Swaps in an antibody Fv against V-type ATP synthase subunit F

The starting design is an antibody Fv modelled against V-type ATP synthase subunit F from Candidatus Methanosuratincola.

Target: MKIFFVGSPQLADGYKIAGVDPIAVATEDDFLQALQSLASNEEAGIVLMDSDYASAVKGKVEKLKIRSKLPVFIEVPGRKTGAAVDLKAMISRIMGVNV

Starting design: VH: QVQLLESGGKLVKPGGSLRLSCAASGFTFSKYAMIWIRQAPGKGLEWISYIKGNGSDIIYADSLMGRFTISRDNAKNSLYLQMNSLRTEDTAVYYCARLGVVKIIRNLYYHSIDHWGQGTLVTVSS VL: DIVMTQSPLSLPVTPGEPASISCRSSQSSSLLGIGNLLEWYLQKPGQSPQLLIYLASNRASGVPDRFSGSGSGTDFTLKISRVEAEDAGVYYCMQHSFDGLTFGGGTKVEIK

A model of the two together, with the target as the first chain:
Amino acid sequence: MKIFFVGSPQLADGYKIAGVDPIAVATEDDFLQALQSLASNEEAGIVLMDSDYASAVKGKVEKLKIRSKLPVFIEVPGRKTGAAVDLKAMISRIMGVNV
Amino acid sequence: QVQLLESGGKLVKPGGSLRLSCAASGFTFSKYAMIWIRQAPGKGLEWISYIKGNGSDIIYADSLMGRFTISRDNAKNSLYLQMNSLRTEDTAVYYCARLGVVKIIRNLYYHSIDHWGQGTLVTVSS
Amino acid sequence: DIVMTQSPLSLPVTPGEPASISCRSSQSSSLLGIGNLLEWYLQKPGQSPQLLIYLASNRASGVPDRFSGSGSGTDFTLKISRVEAEDAGVYYCMQHSFDGLTFGGGTKVEIK
């Protein structure tokens, strides 16, 4: 089971360092298409969505969050995300791991 | 060798119910998303429903609006379509089909319908 | 919500001659600038459909090289360079979307 991040290129490197598979997107259309592909991905467990993009296509995102039992689609803070330590702590809470 | 075999198609009166089955073999069934597609006599193909390999995502065509239910039993390698409130326009050959990964680009998986069953005929008539 | 329009509806072809089938979508199917989520299927008489082309231009395994797909955005074409008798049948384009799959109305290729 894999964890993905879909969002701005500026955030992607931080997620990659934290062990999350990043998908950098530049447009709202690419964001939505990446979510569609991950919804059908049998290895995807968690998809972290850049809230800046998710808010722009909120209707489709809400449908997906309700419809999909796995992967779980979770909105995360946009480009003002904190330091790498904050990302690791956030990912650990999402996975339910106390390490 | 991948094999998909639909069954359960028969004559049903309008308003009736029918459950179709699809037996899968030759692959790890639980790892593949499955779909139902129908074709009315002399007409084109119409997608009906989708179910993810583990059952965690299900999509229906808007035109069916709650009358049909897709399900799967991965222990029995079986896909199902429960059809309720049947109408004459539901008369069709019903195919089960498998979605397989045809390409991986930048960690994104692209799927196509890589195997189809032979179909089962459902006739809805007075 | 997506409408897929194929033309022509019927295409009689002399064996050995080329054939061209058009598909137009009401919405673009491009993904990340990498490809178009447009596929072509052939249903031969009395058979189930089979995949010919995926991502607009990629031939599926076992498909002869006389079949080629092209196009981008909303306009797509399937070409058969020299039609053979076994190519008779109905050709369908199909597009993936957020809410499911949409088939075109079909193009019947008949051998004269």

Binder residues carry H: or L: for the heavy or light chain, and unprefixed residues are the target's. Numbering is sequential along each chain, not by an antibody scheme. Every structure and binding outcome here is computed, not measured.

CDR-H2 lies against the target's Ala39 to Glu42 and Arg67 to Leu70 stretches. In CDR-H3, H:Leu108 rests among Ile23, Ala34, Ser37 and Leu38. CDR-L1 meets Asp30 and Gln33, while CDR-L3 reaches Gln36, Lys60 and Leu64.

1. What comes of changing H:tyrosine 50 to serine, at a CDR-H2 position that only grazes Ser40? Result: The calculation strongly disfavors the mutant, and the starting design remains the working design. No reliable placement emerges. So slight a contact hardly explains the loss, but the ring may support the binder's own loops.

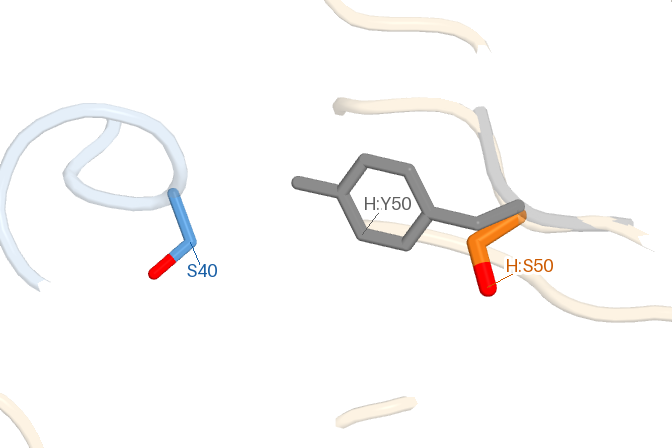
H:tyrosine 50 to serine is overlaid on the earlier pose near Ser40, with the old side chain gray, the new one orange and target residues blue. These views use one predicted model apiece and draw its polar contacts as dashes; the text follows the consensus of the predictions, so the two can differ.

2. In CDR-L1, what if L:leucine 37, which brushes Gln33, goes to phenylalanine? Result: The calculation has no real preference, so leucine stays. The ring brushes Gln36 instead, suggesting a fringe position where extra bulk adds little.

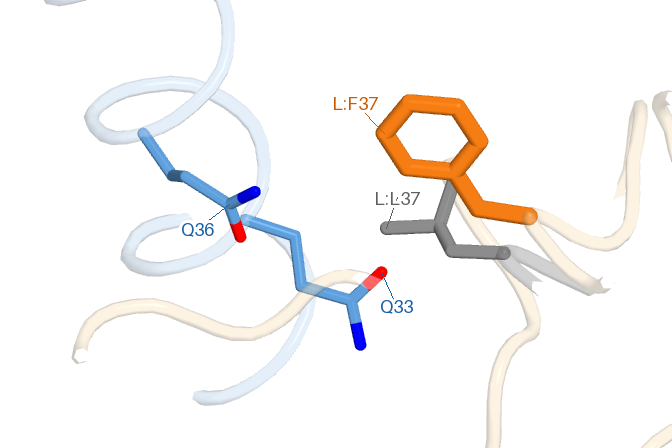
L:leucine 37 to phenylalanine appears with Gln33 and Gln36.

3. How about L:phenylalanine 98 to glutamine, where CDR-L3 leans on Lys60 and Leu64? Result: This swap is disfavored and dropped. The mutant's position on the target is uncertain. A polar amide probably cannot replace a ring lying against leucine and the hydrocarbon stem of lysine.

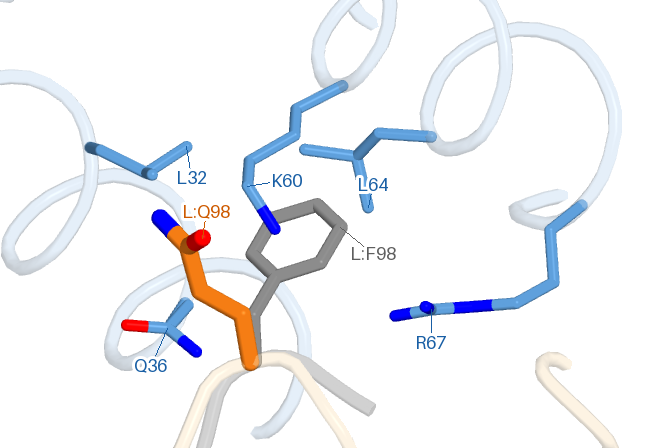
L:phenylalanine 98 to glutamine is overlaid on the earlier pose near Lys60 and Leu64.

4. L:Leu32 in CDR-L1 touches Asp30 and hydrogen-bonds to it through its own backbone. What does L:leucine 32 to proline do? Result: The calculation disfavors it, leaving the working design unchanged. No trustworthy pose is found. Proline restricts the backbone and lacks an amide hydrogen, so it may distort the loop.

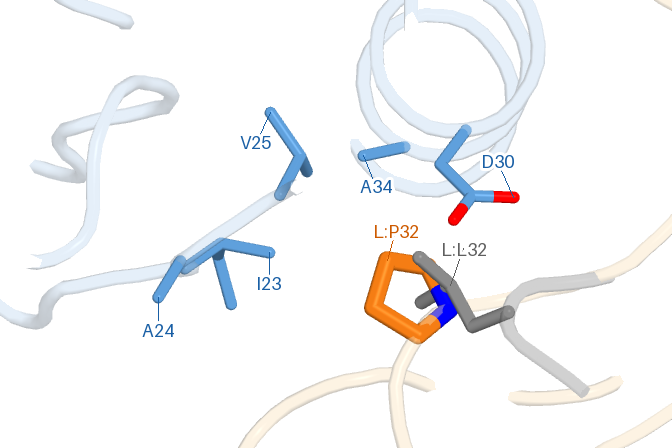
L:leucine 32 to proline is shown with Val25, Asp30 and Ala34.

5. What happens with H:arginine 106 to glutamine and H:histidine 111 to threonine together? In CDR-H3, the arginine skims Ile23 and Ala24, and the histidine rests on Ser40. Result: The pair is disfavored and set aside. Its contacts cannot be read reliably. Lost histidine packing could matter, but neither swap is tested alone.

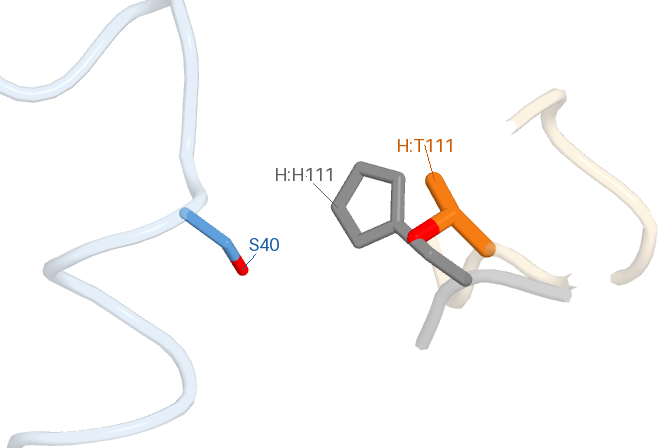
H:histidine 111 to threonine is overlaid on the earlier pose beside Ser40.

6. What follows from H:serine 56 to arginine, where the CDR-H2 serine lies against Lys69 and Leu70 and hydrogen-bonds to their backbone? Result: Favored by the calculation, this mutant becomes the working design. Arginine rests against Lys69 without those hydrogen bonds. Next door, H:Asp57 trades its Arg67 salt bridge for contact with Ser68 and Lys69, including a hydrogen bond to the Lys69 backbone. The gain may come from this resettling of the loop, since the arginine forms no salt bridge.

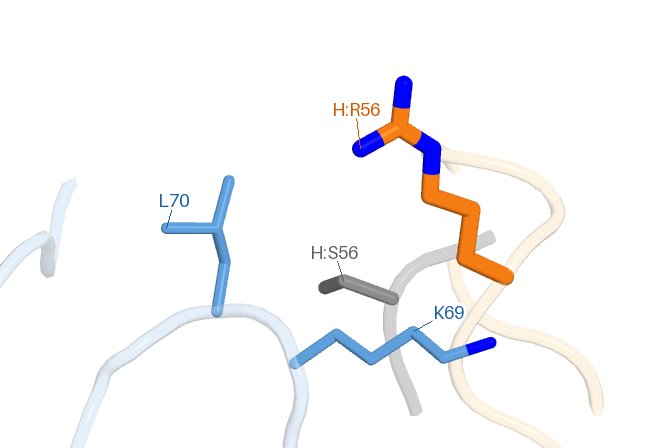
H:serine 56 to arginine appears beside Lys69 and Leu70.

7. Back at the CDR-L1 contact with Asp30, how does L:leucine 32 to asparagine fare? Result: The calculation is about indifferent, and leucine is retained. Asparagine has no lasting target contact, and H:Leu108 loses touch with Leu38. The Asp30 contact thus looks dispensable, which points to backbone shape as proline's problem.

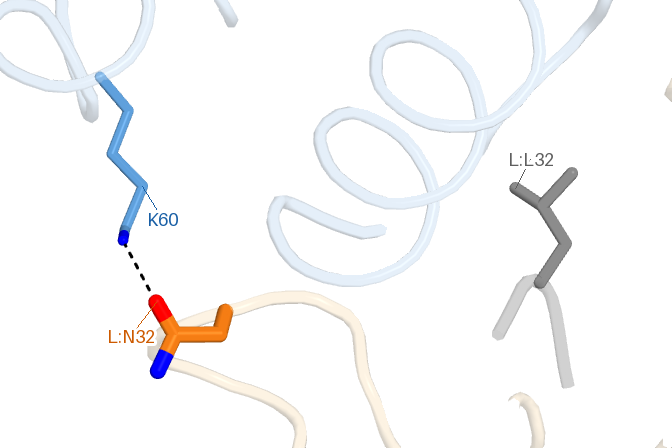
L:leucine 32 to asparagine is shown with Lys60, the earlier binder overlaid on the new pose.

8. What about L:phenylalanine 98 to aspartate? The ring sits against Lys60 and Leu64, and this residue's backbone now bonds to Arg67. Result: The swap is strongly disfavored and discarded. No dependable complex is predicted. Despite the positive charges nearby, a short carboxylate seems a poor substitute for broad nonpolar contact.

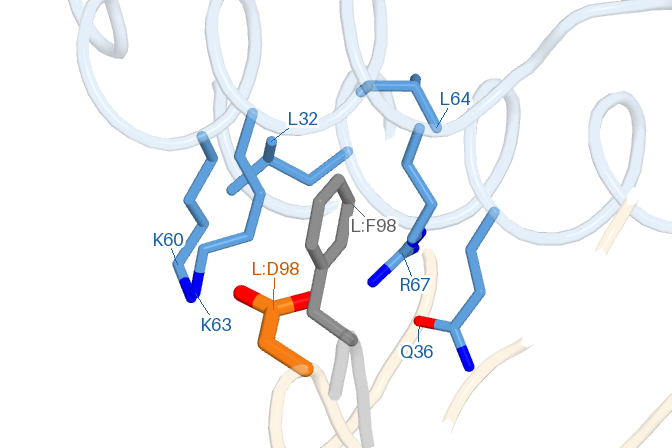
L:phenylalanine 98 to aspartate is overlaid on the earlier pose among Lys60, Lys63, Leu64 and Arg67.

9. How does H:isoleucine 58 to tyrosine combine with L:aspartate 99 to leucine? The CDR-H2 isoleucine just reaches Arg67, while the CDR-L3 aspartate forms salt bridges with Lys63 and Arg67. Result: The calculation heavily disfavors the pair, and neither is kept. The mutant cannot be placed with confidence. Removing the charge partner of that basic patch is a plausible cause, though the bulky tyrosine may contribute.

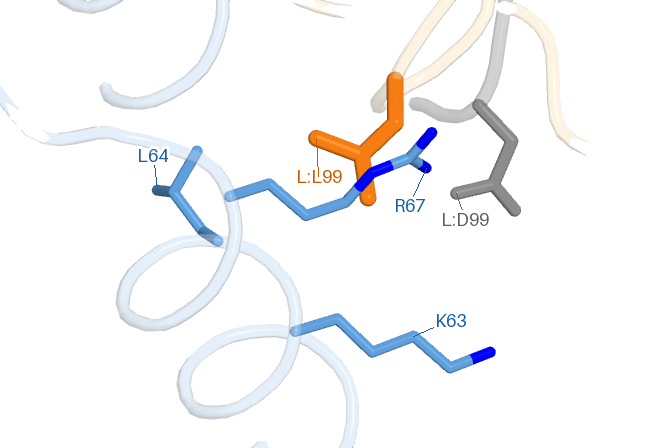
L:aspartate 99 to leucine appears with Lys63, Leu64 and Arg67.

10. H:Asp57 in CDR-H2 now touches Ser68 and Lys69 and hydrogen-bonds to the backbone of Lys69 and Leu70. What does H:aspartate 57 to phenylalanine bring? Result: It is strongly favored and joins the working design. The ring nestles among Ala39, Leu64, Arg67 and Ser68, probably covering nonpolar surface that aspartate suits poorly. H:Tyr50 gains a hydrogen bond to Ser40, H:Lys52 packs against Ala39, and H:Arg56 bonds backbone to backbone with Lys69. L:Ser97 loses its backbone bond to Gln36.

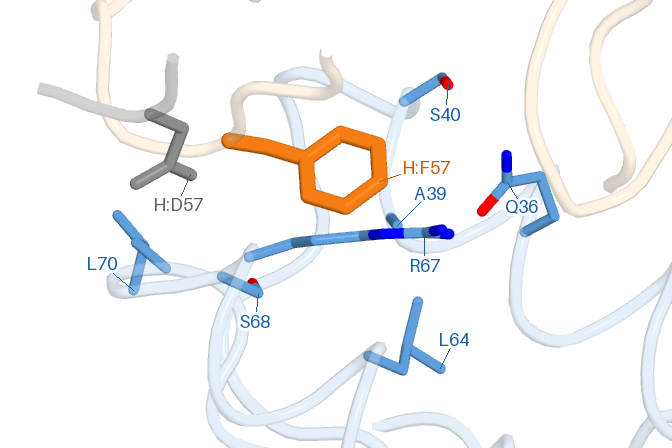
H:aspartate 57 to phenylalanine is shown among Ala39, Leu64, Arg67 and Ser68.

11. What if H:asparagine 54 to glycine accompanies L:phenylalanine 98 to alanine? The CDR-H2 asparagine's backbone bonds to Glu42. The phenylalanine contacts the target's Leu32, Lys60, Lys63 and Leu64, with backbone bonds to Gln36 and Arg67. Result: This mutant is strongly disfavored, so the working design stands. Its pose is unresolved. Loss of the ring fits the earlier swaps at that position, although glycine might also loosen CDR-H2.

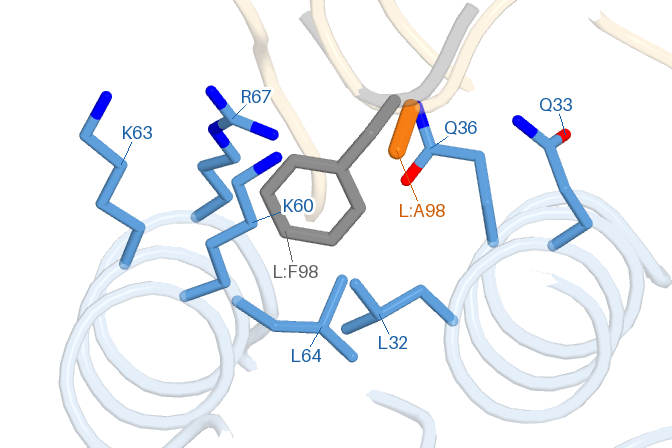
L:phenylalanine 98 to alanine is overlaid on the earlier pose near the target's Leu32, Lys60, Lys63 and Leu64.

12. What is the effect of H:arginine 56 to aspartate with H:phenylalanine 57 to isoleucine? The arginine lies along Lys69 and Leu70, bonded backbone to backbone, and the ring contacts Ala39, Leu64, Arg67 and Ser68. Result: The calculation disfavors this by a wide margin, and both swaps are dropped. No convincing arrangement appears. Branched isoleucine may fill the ring's space poorly, but its effect cannot be separated from the charge reversal.

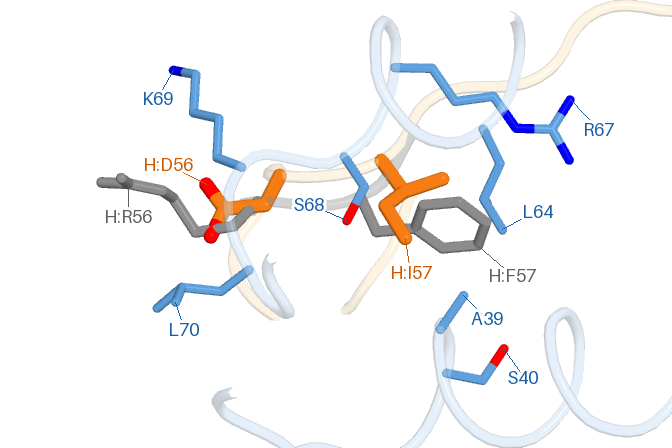
H:arginine 56 to aspartate and H:phenylalanine 57 to isoleucine appear with Ala39, Leu64, Lys69 and Leu70.

13. In CDR-H3, what comes of H:asparagine 107 to glycine plus H:tyrosine 109 to glutamine? The asparagine touches Phe4, while the tyrosine rests on Asn41 and bonds through its backbone to Ser37. Result: The pair is favored and enters the working design. Glutamine preserves those tyrosine contacts, and glycine gives up Phe4 for a backbone bond to Asn41. H:Tyr50 loses its Ser40 bond. Glycine's flexibility may allow the new bond, though either swap could supply the gain.

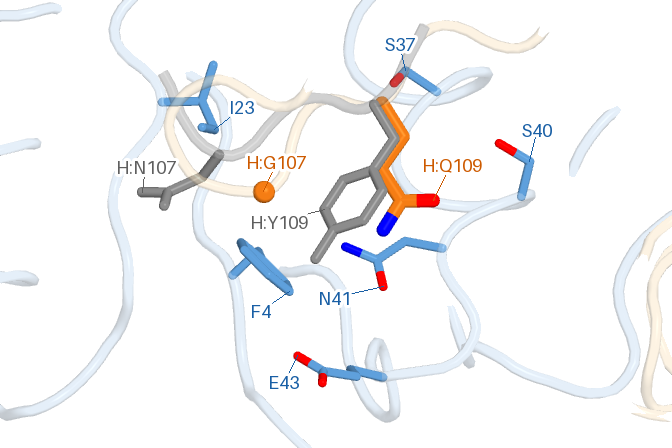
H:asparagine 107 to glycine and H:tyrosine 109 to glutamine are shown with Phe4, Ser37 and Asn41.

14. How do H:phenylalanine 57 to methionine and H:arginine 106 to tryptophan fare together? The ring touches Gln36, Ala39, Leu64, Arg67 and Ser68, and the arginine sits near the similarly charged Lys16. Result: Strongly disfavored by the calculation, the mutant is left behind. Methionine picks up Ser40 but misses Gln36 and Leu64, and tryptophan only grazes Phe4 and Ile23. H:Lys52 stops packing against Ala39, and L:Phe98 loses its Gln36 bond and Lys63 contact. Poorer packing probably outweighs any relief of repulsion, though the swaps are not separated.

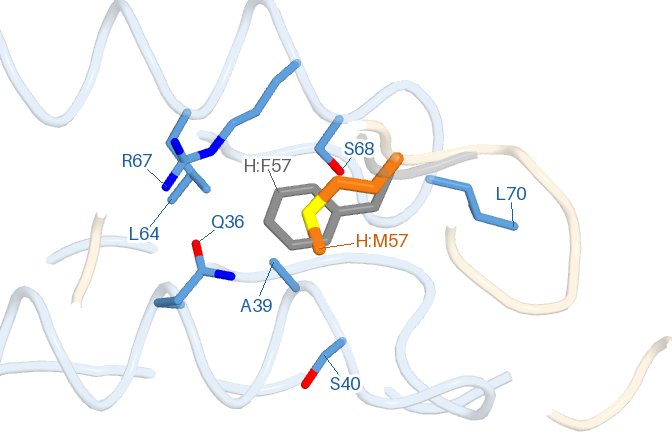
H:phenylalanine 57 to methionine appears among Gln36, Ala39, Ser40, Leu64 and Arg67.

15. What about H:isoleucine 58 to tyrosine with L:serine 29 to glycine? The isoleucine now shares a backbone hydrogen bond with Arg67, and the CDR-L1 serine bonds to Gln33. Result: The calculation disfavors the pair, and it is not adopted. Tyrosine keeps the Arg67 bond, but glycine makes no stable contact. New bonds join H:Tyr50 to Ser40 and L:Gly33 to Asp30. However, H:Asn54 loses a Glu42 bond, H:Gly107 its Asn41 bond, and L:Leu31 its Ser37 contact. These scattered changes suggest a shifted fit, which either swap could cause.

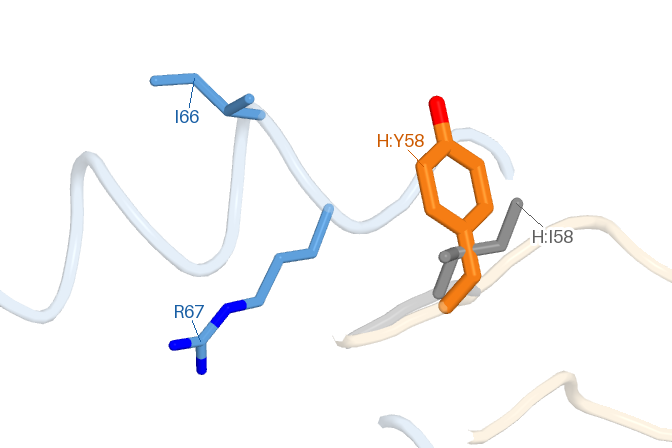
H:isoleucine 58 to tyrosine is shown beside Ile66 and Arg67.

The best design overall carries H:serine 56 to arginine, H:aspartate 57 to phenylalanine, H:asparagine 107 to glycine and H:tyrosine 109 to glutamine. The calculation strongly favors it over the start and predicts its interface with confidence.

Final design: VH: QVQLLESGGKLVKPGGSLRLSCAASGFTFSKYAMIWIRQAPGKGLEWISYIKGNGRFIIYADSLMGRFTISRDNAKNSLYLQMNSLRTEDTAVYYCARLGVVKIIRGLQYHSIDHWGQGTLVTVSS VL: DIVMTQSPLSLPVTPGEPASISCRSSQSSSLLGIGNLLEWYLQKPGQSPQLLIYLASNRASGVPDRFSGSGSGTDFTLKISRVEAEDAGVYYCMQHSFDGLTFGGGTKVEIK

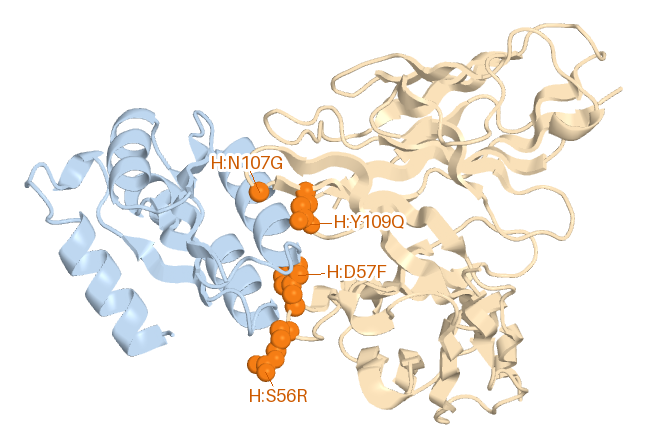
The final complex shows the target in pale blue and the binder in pale orange, with side chains that differ from the start as orange spheres.

What does this target want from a binder? The predictions favor aromatic rings around Leu64: H:Phe57 toward Ala39 and Arg67, and L:Phe98 toward Lys60 and the target's Leu32. They prefer H:Arg56 to serine beside Lys69, and favor H:Gly107 and H:Gln109 as a pair near Asn41. An acidic L:Asp99 facing Lys63 and Arg67 also appears useful. H:Lys52 donates hydrogen bonds to target backbone and H:Leu108 covers a nonpolar patch, though neither is varied.

The predictions disfavor glutamine or aspartate in place of L:Phe98, serine in place of H:Tyr50, and proline in place of L:Leu32. Nonaromatic replacements for H:Phe57 and tyrosine in place of H:Ile58 also look unpromising, on the evidence of paired swaps alone. On this lysine- and arginine-rich face, the calculation appears to reward covering nonpolar surface, with negative charge useful only in the right place.